An aspartate, lodged directly beside an arginine in a helix, marks this site on the DUF3349 domain-containing protein from Micromonospora. The binder facing it is an antibody Fv. All structures and binding outcomes here are computed, not measured in a laboratory.

Target sequence: MLPSHLIRELETLRRAYPDGVPGEDYLPLLVVLWPDFSDRNLAAVVAELTQGHPVDVNHDATAAVAGRRRPPASDVERVRERLASAGYVVDDGETHE

Starting design: VH: QVQLVQSGAEVKKPGASVKVSCKASGYTFDDAYIHWVRQAPGQGLEWMGYIKPYYGLVKYNEKFRGKATMTSDTSASTAYMELSSLRSDDTAVYYCARDELLRYYLEYWGQGTTVTVSS VL: DIVMTQSPSTLSASVGDRVTITCKASQDIYDELAWYQQKPGKAPKLLISDASTLQSGVPSRFSGSGSGTEFTLTISSLQPDDFATYFCQQYYKRTRTFGQGTKLEIK

Backbone model:
Amino acid sequence: MLPSHLIRELETLRRAYPDGVPGEDYLPLLVVLWPDFSDRNLAAVVAELTQGHPVDVNHDATAAVAGRRRPPASDVERVRERLASAGYVVDDGETHE
Amino acid sequence: QVQLVQSGAEVKKPGASVKVSCKASGYTFDDAYIHWVRQAPGQGLEWMGYIKPYYGLVKYNEKFRGKATMTSDTSASTAYMELSSLRSDDTAVYYCARDELLRYYLEYWGQGTTVTVSS
Amino acid sequence: DIVMTQSPSTLSASVGDRVTITCKASQDIYDELAWYQQKPGKAPKLLISDASTLQSGVPSRFSGSGSGTEFTLTISSLQPDDFATYFCQQYYKRTRTFGQGTKLEIK
């Protein structure tokens, strides 16, 4: 069950991906979100978004960030821009428009 | 039953290095994160970072980036933390602790390793 | 980093007293907070997870409450075994942080 404090983040991600997350965007998405969440919360929100399993999401995120399955930097930037356009805000004290 | 057994106490001179080990048993080593926590004499607990052993993925507390190096040997079910360029203010007890996957709090702790840096 | 501030730093109490220790977070961490007990020369021991969930084997006189930025650990009737230092810790962010600790001493 998704923790209630992640519902706003999930709604923002659904705005970015109203027709679901394309296969080529999945690992880049995990890389973009990695700094903004704990391992627990990243797994929960992305599993809900993709109708996947939190354990699998944690494994995939770890593989992507650790470099074994690191997606191209251009794909990471494309997904970052897509999230920003949908109103995704980085939780580091900065405001993004 | 989960156990984390750490290497014994170390006495070092300033400028030396030390490598502390943390041997895990009672669970699949690859399925959890190993954290390192520092406690200077009479002080509180300070989180240093973690490693996820299978991938060697490390997250450092930025205070310790460049000072600490975290590694693992999955065939030995052992995590390591190396401190370089030791100073007297690195004198502390160093704990390893396990973060169970998807729970994220530190349920199991090693007994601690005392590192003393003196001239 | 999320700063965790405990109060008081030291607390003197007698067996049988009700004691309360407070932990404040510098930002909303919801319920992603743990409490640990540490006795001299020993590793910390997990007491409470998710702000209020009592760990197996921990006496029921311990309880945790709070959410958001303010959290409390309560010992309803202090026992001799409870004289220790207590730490809170957040795990809302990947970078974990501890409170500075509260030392609970015999009066």

Binder residues are labelled heavy or light and numbered sequentially along each chain; unlabelled residues belong to the target. Each variant is compared with the parent sequence, the best design so far, and its swaps carry forward only if it becomes the new parent.

Does light R94Y weaken or strengthen binding to the target? It is predicted to weaken it greatly. In CDR-L3, light Arg94 forms a salt bridge with Asp39 and hydrogen bonds to the backbone of Trp34 and Phe37. With tyrosine, the binder cannot be placed reliably, plausibly because a neutral ring cannot replace that charged hydrogen-bond donor.

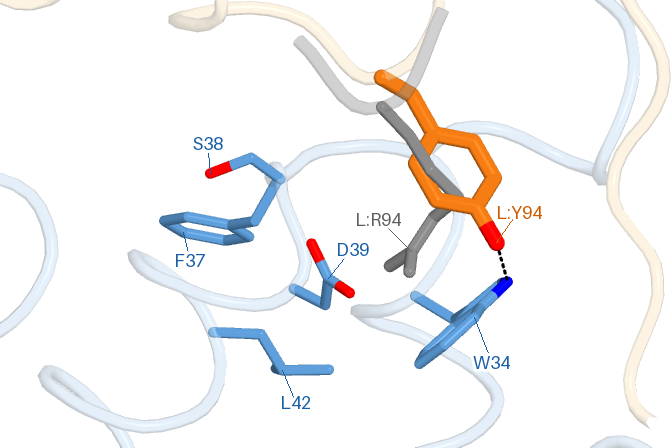
Light R94Y near Trp34, Phe37 and Asp39, with the old side chain gray, the new one orange and target residues blue. Here and below, any dashes link polar atoms that lie close in one sampled model; only those that persist from model to model count as bonds in the text.

Should we expect heavy L101S with light Y30L to boost binding? No, expect a steep decline. Heavy Leu101 in CDR-H3 rests against Val55, and light Tyr30 in CDR-L1 against His5. Smaller side chains may cover these surfaces poorly, but the variant's binding geometry is uncertain, and neither swap can be singled out.

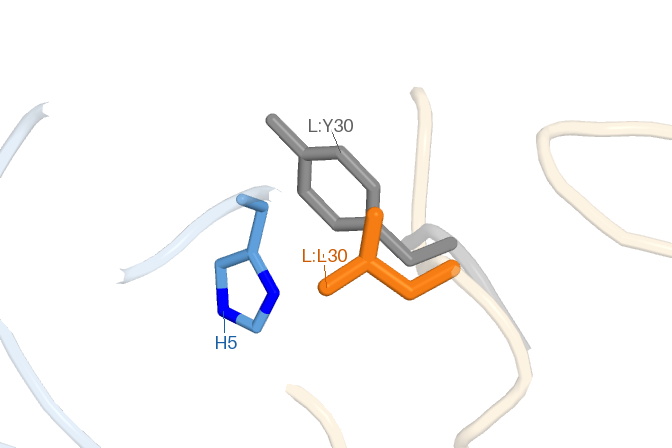
Light Y30L beside the target's His5.

If we swap in light E32D, does the binder hold on any differently? Yes, its predicted hold loosens. Light Glu32 in CDR-L1 hydrogen bonds to Asn41. Aspartate keeps the charge on a side chain one carbon shorter, but no dependable structure emerges to explain the decline.

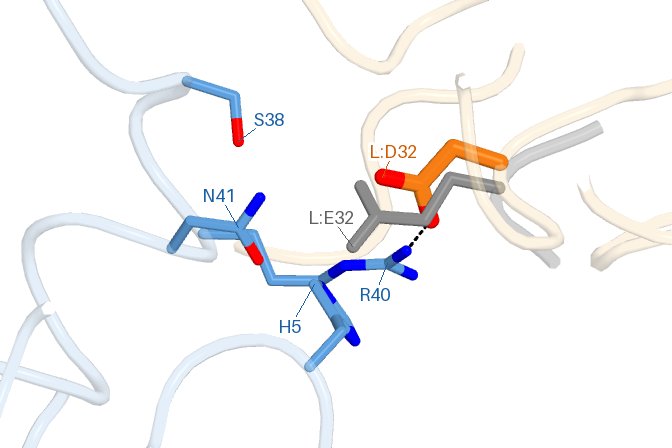
Light E32D near the target's His5, Arg40 and Asn41.

Is there cause for concern in heavy Y33R with heavy Y55W? No, predicted binding stays about the same. In CDR-H1, heavy Arg33 trades tyrosine's hydrogen bonds to Asp39 and Asn58 for a salt bridge with Asp39. In CDR-H2, heavy Trp55 keeps the contacts with Thr62, Ala63 and Arg68 and adds Ala66, while heavy Leu57 loses Thr62 and Ala66. Gains and losses may cancel, and the parent stands.

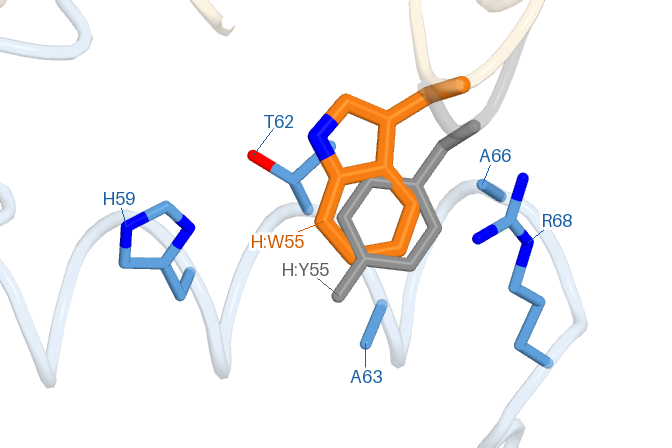
Heavy Y55W near the target's Thr62, Ala63, Ala66 and Arg68.

How does light Y30Q with light D50Q stack up against the parent sequence? It falls far behind in predicted binding. The swaps remove the ring lying against His5 and the CDR-L2 charge that pairs with Arg40. Glutamine is neither aromatic nor charged, so either loss could matter, though the new complex is too uncertain to inspect.

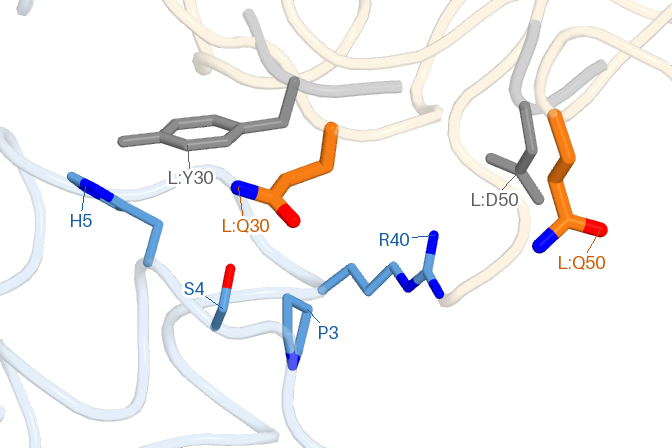
Light Y30Q and D50Q with the target's His5 and Arg40.

How do heavy L57E, L101W and Y104D together look for binding? Very promising: predicted binding improves greatly, and this variant becomes the parent sequence. In CDR-H3, heavy Asp104 keeps tyrosine's hydrogen bond to the Arg40 backbone and adds one to Ser38. A carboxylate often suits the exposed backbone amides at the start of a helix, which may offset the like charge of nearby Asp39.

Heavy Glu57 in CDR-H2 and heavy Trp101 touch the same residues as the leucines they replace. Elsewhere, heavy Lys52 gains a salt bridge with Asp39, and heavy Leu102 settles against Asp39 and Ala43. The credit belongs to the combination.

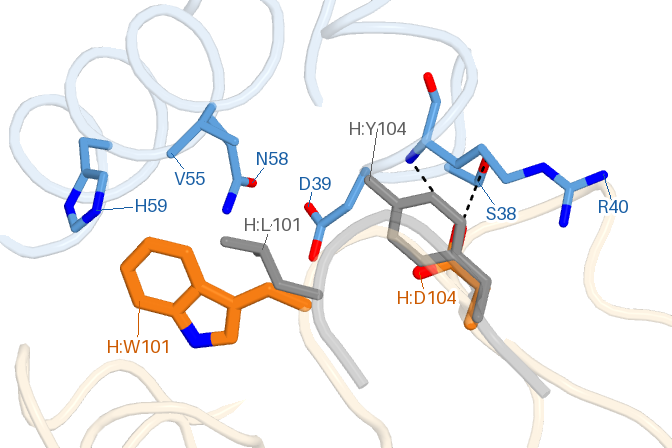
Heavy Y104D and L101W with the target's Ser38, Asp39, Arg40 and Val55.

Does heavy Y33F with light Y91R and R94K weaken or strengthen binding? It weakens the computed binding. Lacking a hydroxyl, heavy Phe33 loses the hydrogen bond to Asn58 and leans on Asp39. In CDR-L3, light Arg91 puts a positive charge against Arg40, which tyrosine only grazes. Light Lys94 preserves arginine's contacts, so repulsion or the missing hydrogen bond seems the likelier cause.

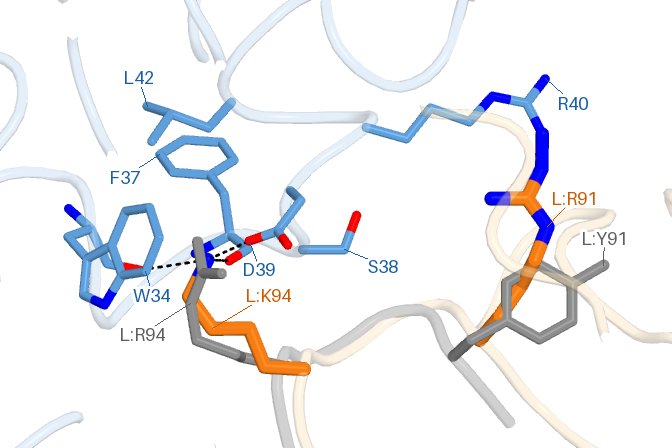
Light R94K and Y91R near the target's Trp34, Phe37, Asp39 and Arg40.

Should we expect heavy Y33K with heavy Y55E to boost binding? Yes, a boost is predicted, and both swaps join the parent sequence. Heavy Lys33 exchanges the hydrogen bond to Asn58 for a salt bridge with Asp39. Heavy Glu55 gives up tyrosine's bonds to His59 but stays against Thr62 and Ala63 and forms a salt bridge with Arg68. Better charge matching is a reasonable explanation for the pair.

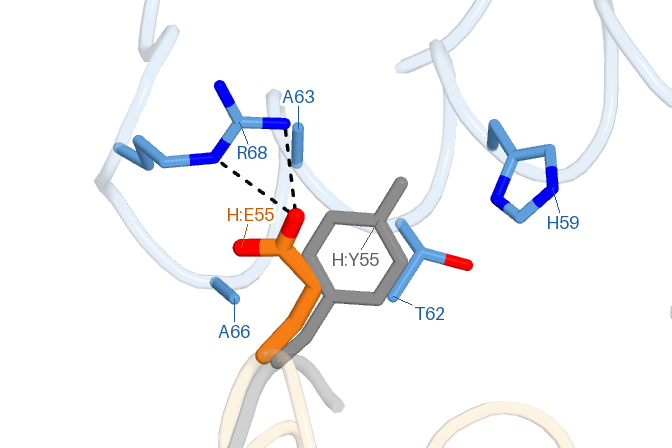
Heavy Y55E near the target's His59, Thr62, Ala63 and Arg68.

If we swap in heavy E55Y and W101L, does the binder hold on any differently? Not really; the predicted hold is much the same, and the parent stays. Heavy Tyr55 forfeits the Arg68 salt bridge while covering the same residues, and heavy Leu101 touches Val55 where tryptophan, in this parent, touches His59. Unless the effects cancel, both positions seem to tolerate either residue.

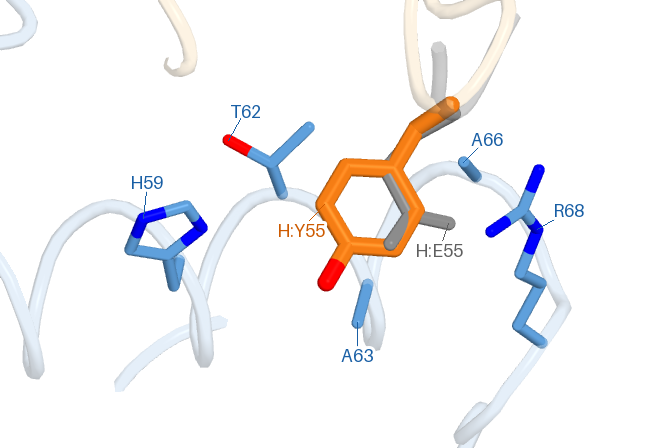
Heavy E55Y near the target's Thr62, Ala63 and Arg68.

Is there cause for concern in heavy E57I with light R94N? Yes, binding is predicted to worsen sharply. Heavy Ile57 extends its contact beyond Trp34 to Thr62, Val65 and Ala66. However, the short, neutral light Asn94 loses the Asp39 salt bridge and the backbone bonds to Trp34 and Phe37. That loss is the likelier cause, given how light R94Y fares alone.

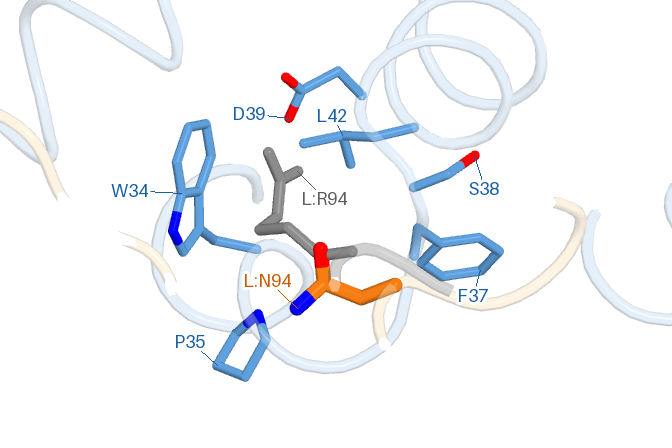
Light R94N near the target's Trp34, Phe37 and Asp39.

How does heavy E57F with light D50Q stack up against the parent sequence? Its predicted binding is behind. Heavy Phe57 keeps Trp34 and adds Thr62, but light Gln50 only brushes Arg40, where aspartate forms a salt bridge. Heavy Glu55 also loses its pairing with Arg68. The added nonpolar contact apparently fails to repay the lost charge pairs.

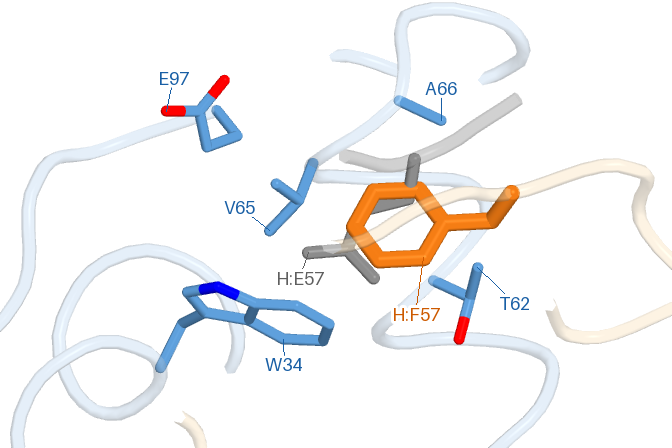
Heavy E57F near the target's Trp34 and Thr62.

How do heavy R103Y and D104A with light Y92K look for binding? Poor: modelled binding deteriorates badly. Heavy Ala104 cannot make aspartate's hydrogen bonds to Ser38 and the backbone of Asp39 and Arg40. Next door, heavy Tyr103 lies against Arg40 in place of a backbone hydrogen bond, while light position 92 in CDR-L3 makes only glancing contact before and after. Losing the polar grip on this helix probably hurts, though no swap is isolated.

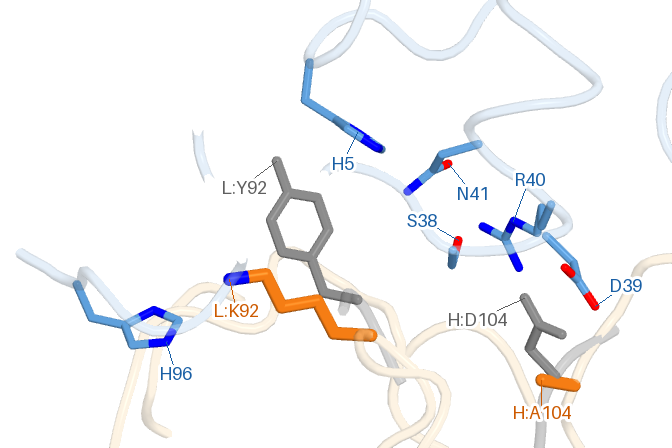
Heavy D104A and light Y92K with the target's Ser38, Asp39, Arg40 and Asn41.

Does light E32D weaken or strengthen binding in the present parent sequence? It strengthens predicted binding and is carried forward. Light Asp32 keeps glutamate's salt bridge with Arg40 and hydrogen bond to Asn41, and now touches and hydrogen bonds to His5. Nearby, light Tyr30 gains contact with Leu6. The same swap sets the starting design back, so its value depends on context; perhaps the intervening heavy-chain swaps seat the light chain where a shorter acid fits.

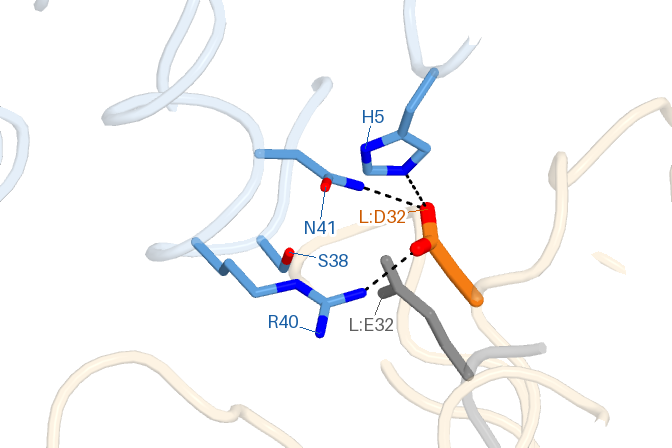
Light E32D near the target's His5, Arg40 and Asn41.

Should we expect heavy K52I to boost binding? No, expect a large decline. Heavy Lys52 in CDR-H2 forms a salt bridge with Asp39 and a hydrogen bond to Thr62, whereas isoleucine merely rests against Thr62. Because this swap comes alone, it is good evidence that the lysine's charged tip matters, even with other positive residues around Asp39.

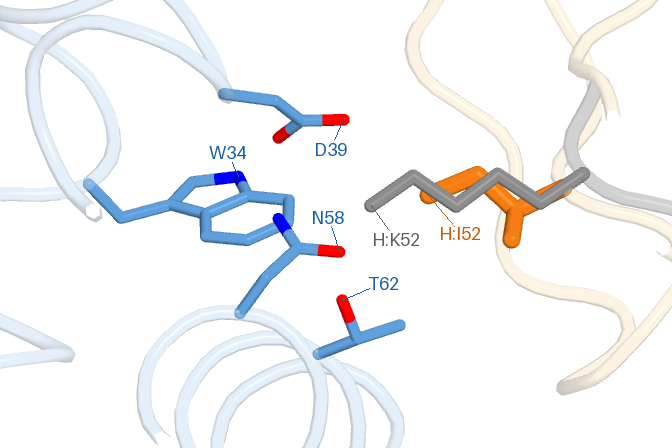
Heavy K52I near the target's Asp39, Asn58 and Thr62.

If we swap in heavy L102I and light D32G, does the binder hold on any differently? Yes, it is predicted to lose much of its hold. In CDR-H3, heavy Ile102 branches closer to the backbone than leucine; it keeps Pro54 and Asn58 and gains Ala43, but loses Asp39 and Val55. Light Gly32 has no side chain to bond with His5, Arg40 or Asn41. Both altered shape and missing polar contacts may contribute.

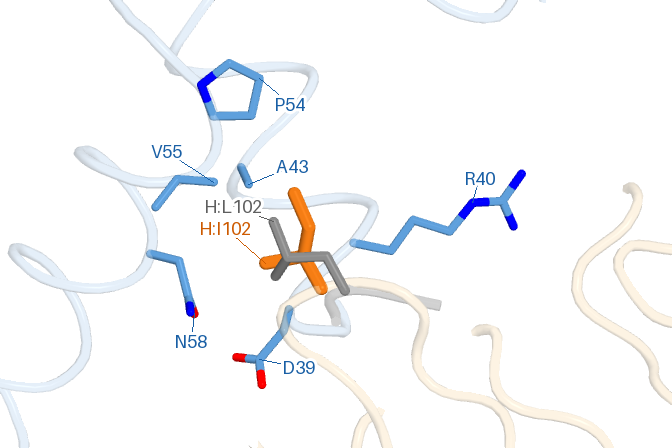
Heavy L102I among the target's Asp39, Ala43, Pro54, Val55 and Asn58.

Is there cause for concern in heavy E57S with light Y92V? Yes, binding is predicted to be far worse. In this parent, light Tyr92 lies against Leu6, Glu9 and Phe37 and hydrogen bonds to Glu9. Valine retains only the backbone bond with Ser38. Heavy Ser57 also falls short of Trp34, so the smaller residues probably leave both patches poorly covered.

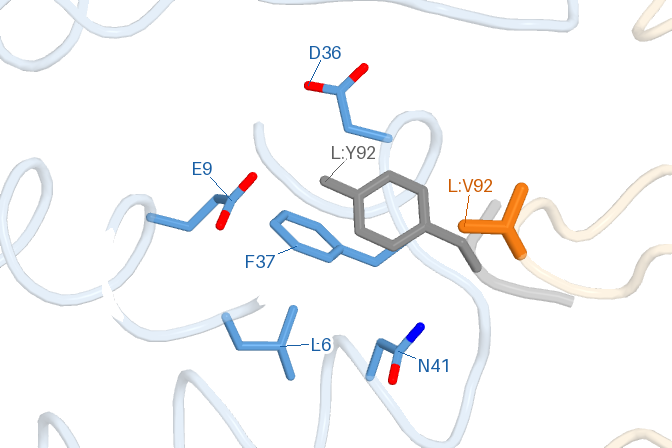
Light Y92V near the target's Leu6, Glu9 and Phe37.

How does heavy K33R with light D28E and Y92N stack up against the parent sequence? It trails far behind in computed binding. Heavy Arg33 preserves the salt bridge with Asp39. In CDR-L1, light Glu28 loses aspartate's salt bridge with Arg8 despite having the same charge, and light Asn92, like valine, keeps only the backbone bond with Ser38. The light-chain losses seem the more likely explanation.

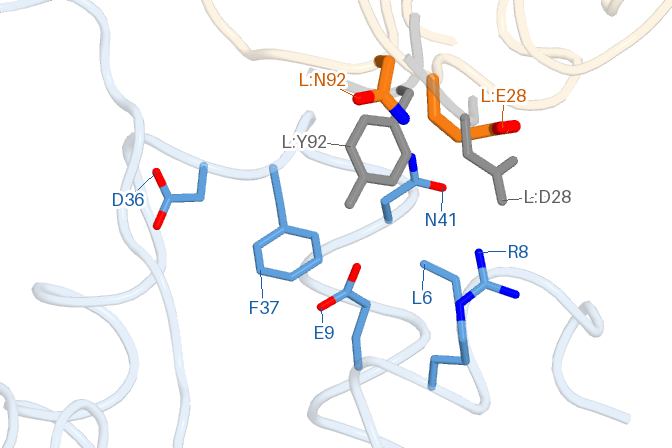
Light Y92N and D28E with the target's Leu6, Arg8, Glu9 and Phe37.

How do light Y30N, D32Q and D50W together look for binding? Poor, with a large predicted loss. Light Asn30 abandons tyrosine's contacts with His5, Leu6, Arg8 and Glu9. Light Gln32 keeps only the bond to Asn41, and light Trp50 lies against Arg40 without balancing its charge. Stripping Arg40 of these acidic partners while uncovering the target's N-terminal segment plausibly explains the result.

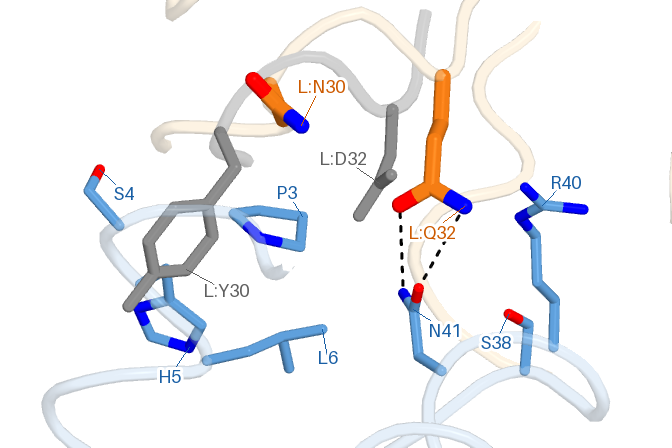
Light Y30N and D32Q near the target's His5, Leu6, Arg40 and Asn41.

The best design overall carries heavy Y33K, Y55E, L57E, L101W and Y104D together with light E32D. Its predicted binding is far better than that of the starting design, and its interface is modelled with confidence.

Final design: VH: QVQLVQSGAEVKKPGASVKVSCKASGYTFDDAKIHWVRQAPGQGLEWMGYIKPYEGEVKYNEKFRGKATMTSDTSASTAYMELSSLRSDDTAVYYCARDEWLRDYLEYWGQGTTVTVSS VL: DIVMTQSPSTLSASVGDRVTITCKASQDIYDDLAWYQQKPGKAPKLLISDASTLQSGVPSRFSGSGSGTEFTLTISSLQPDDFATYFCQQYYKRTRTFGQGTKLEIK

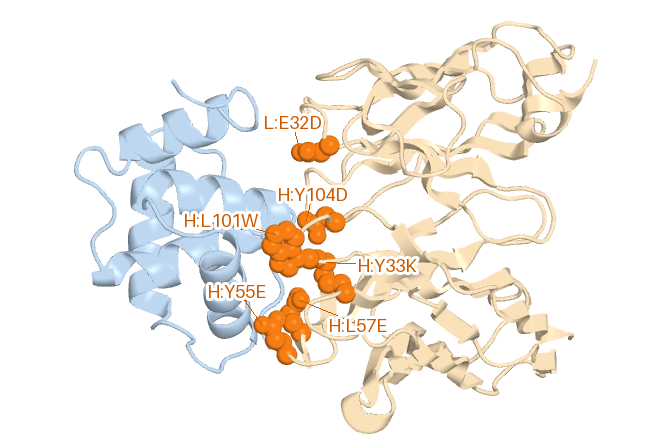
The whole final complex, with the target pale blue, the binder pale orange and side chains that differ from the start as orange spheres.

The predictions favor a binder that complements the neighboring charges of Asp39 and Arg40. Around Asp39 they favor long, positive side chains: heavy Lys52 and light Arg94, each supported by a lone swap, along with heavy Lys33. Around Arg40 they favor acids at light 32 and 50, with the better length at light 32 depending on the rest of the binder. Heavy Asp104 adds hydrogen bonds to Ser38 and the adjoining backbone.

Combined swaps suggest, less directly, keeping tyrosines at light 30 and 92 against Leu6 and Glu9, aspartate at light 28 beside Arg8, and leucine at heavy 102 against Pro54 and Val55. Heavy 55 and 101 appear more permissive, while glutamate at heavy 57 is never tested alone. The changes to avoid, by these predictions, are neutralizing the partners of Asp39 or Arg40, placing a positive charge against Arg40, and shrinking the light-chain tyrosines.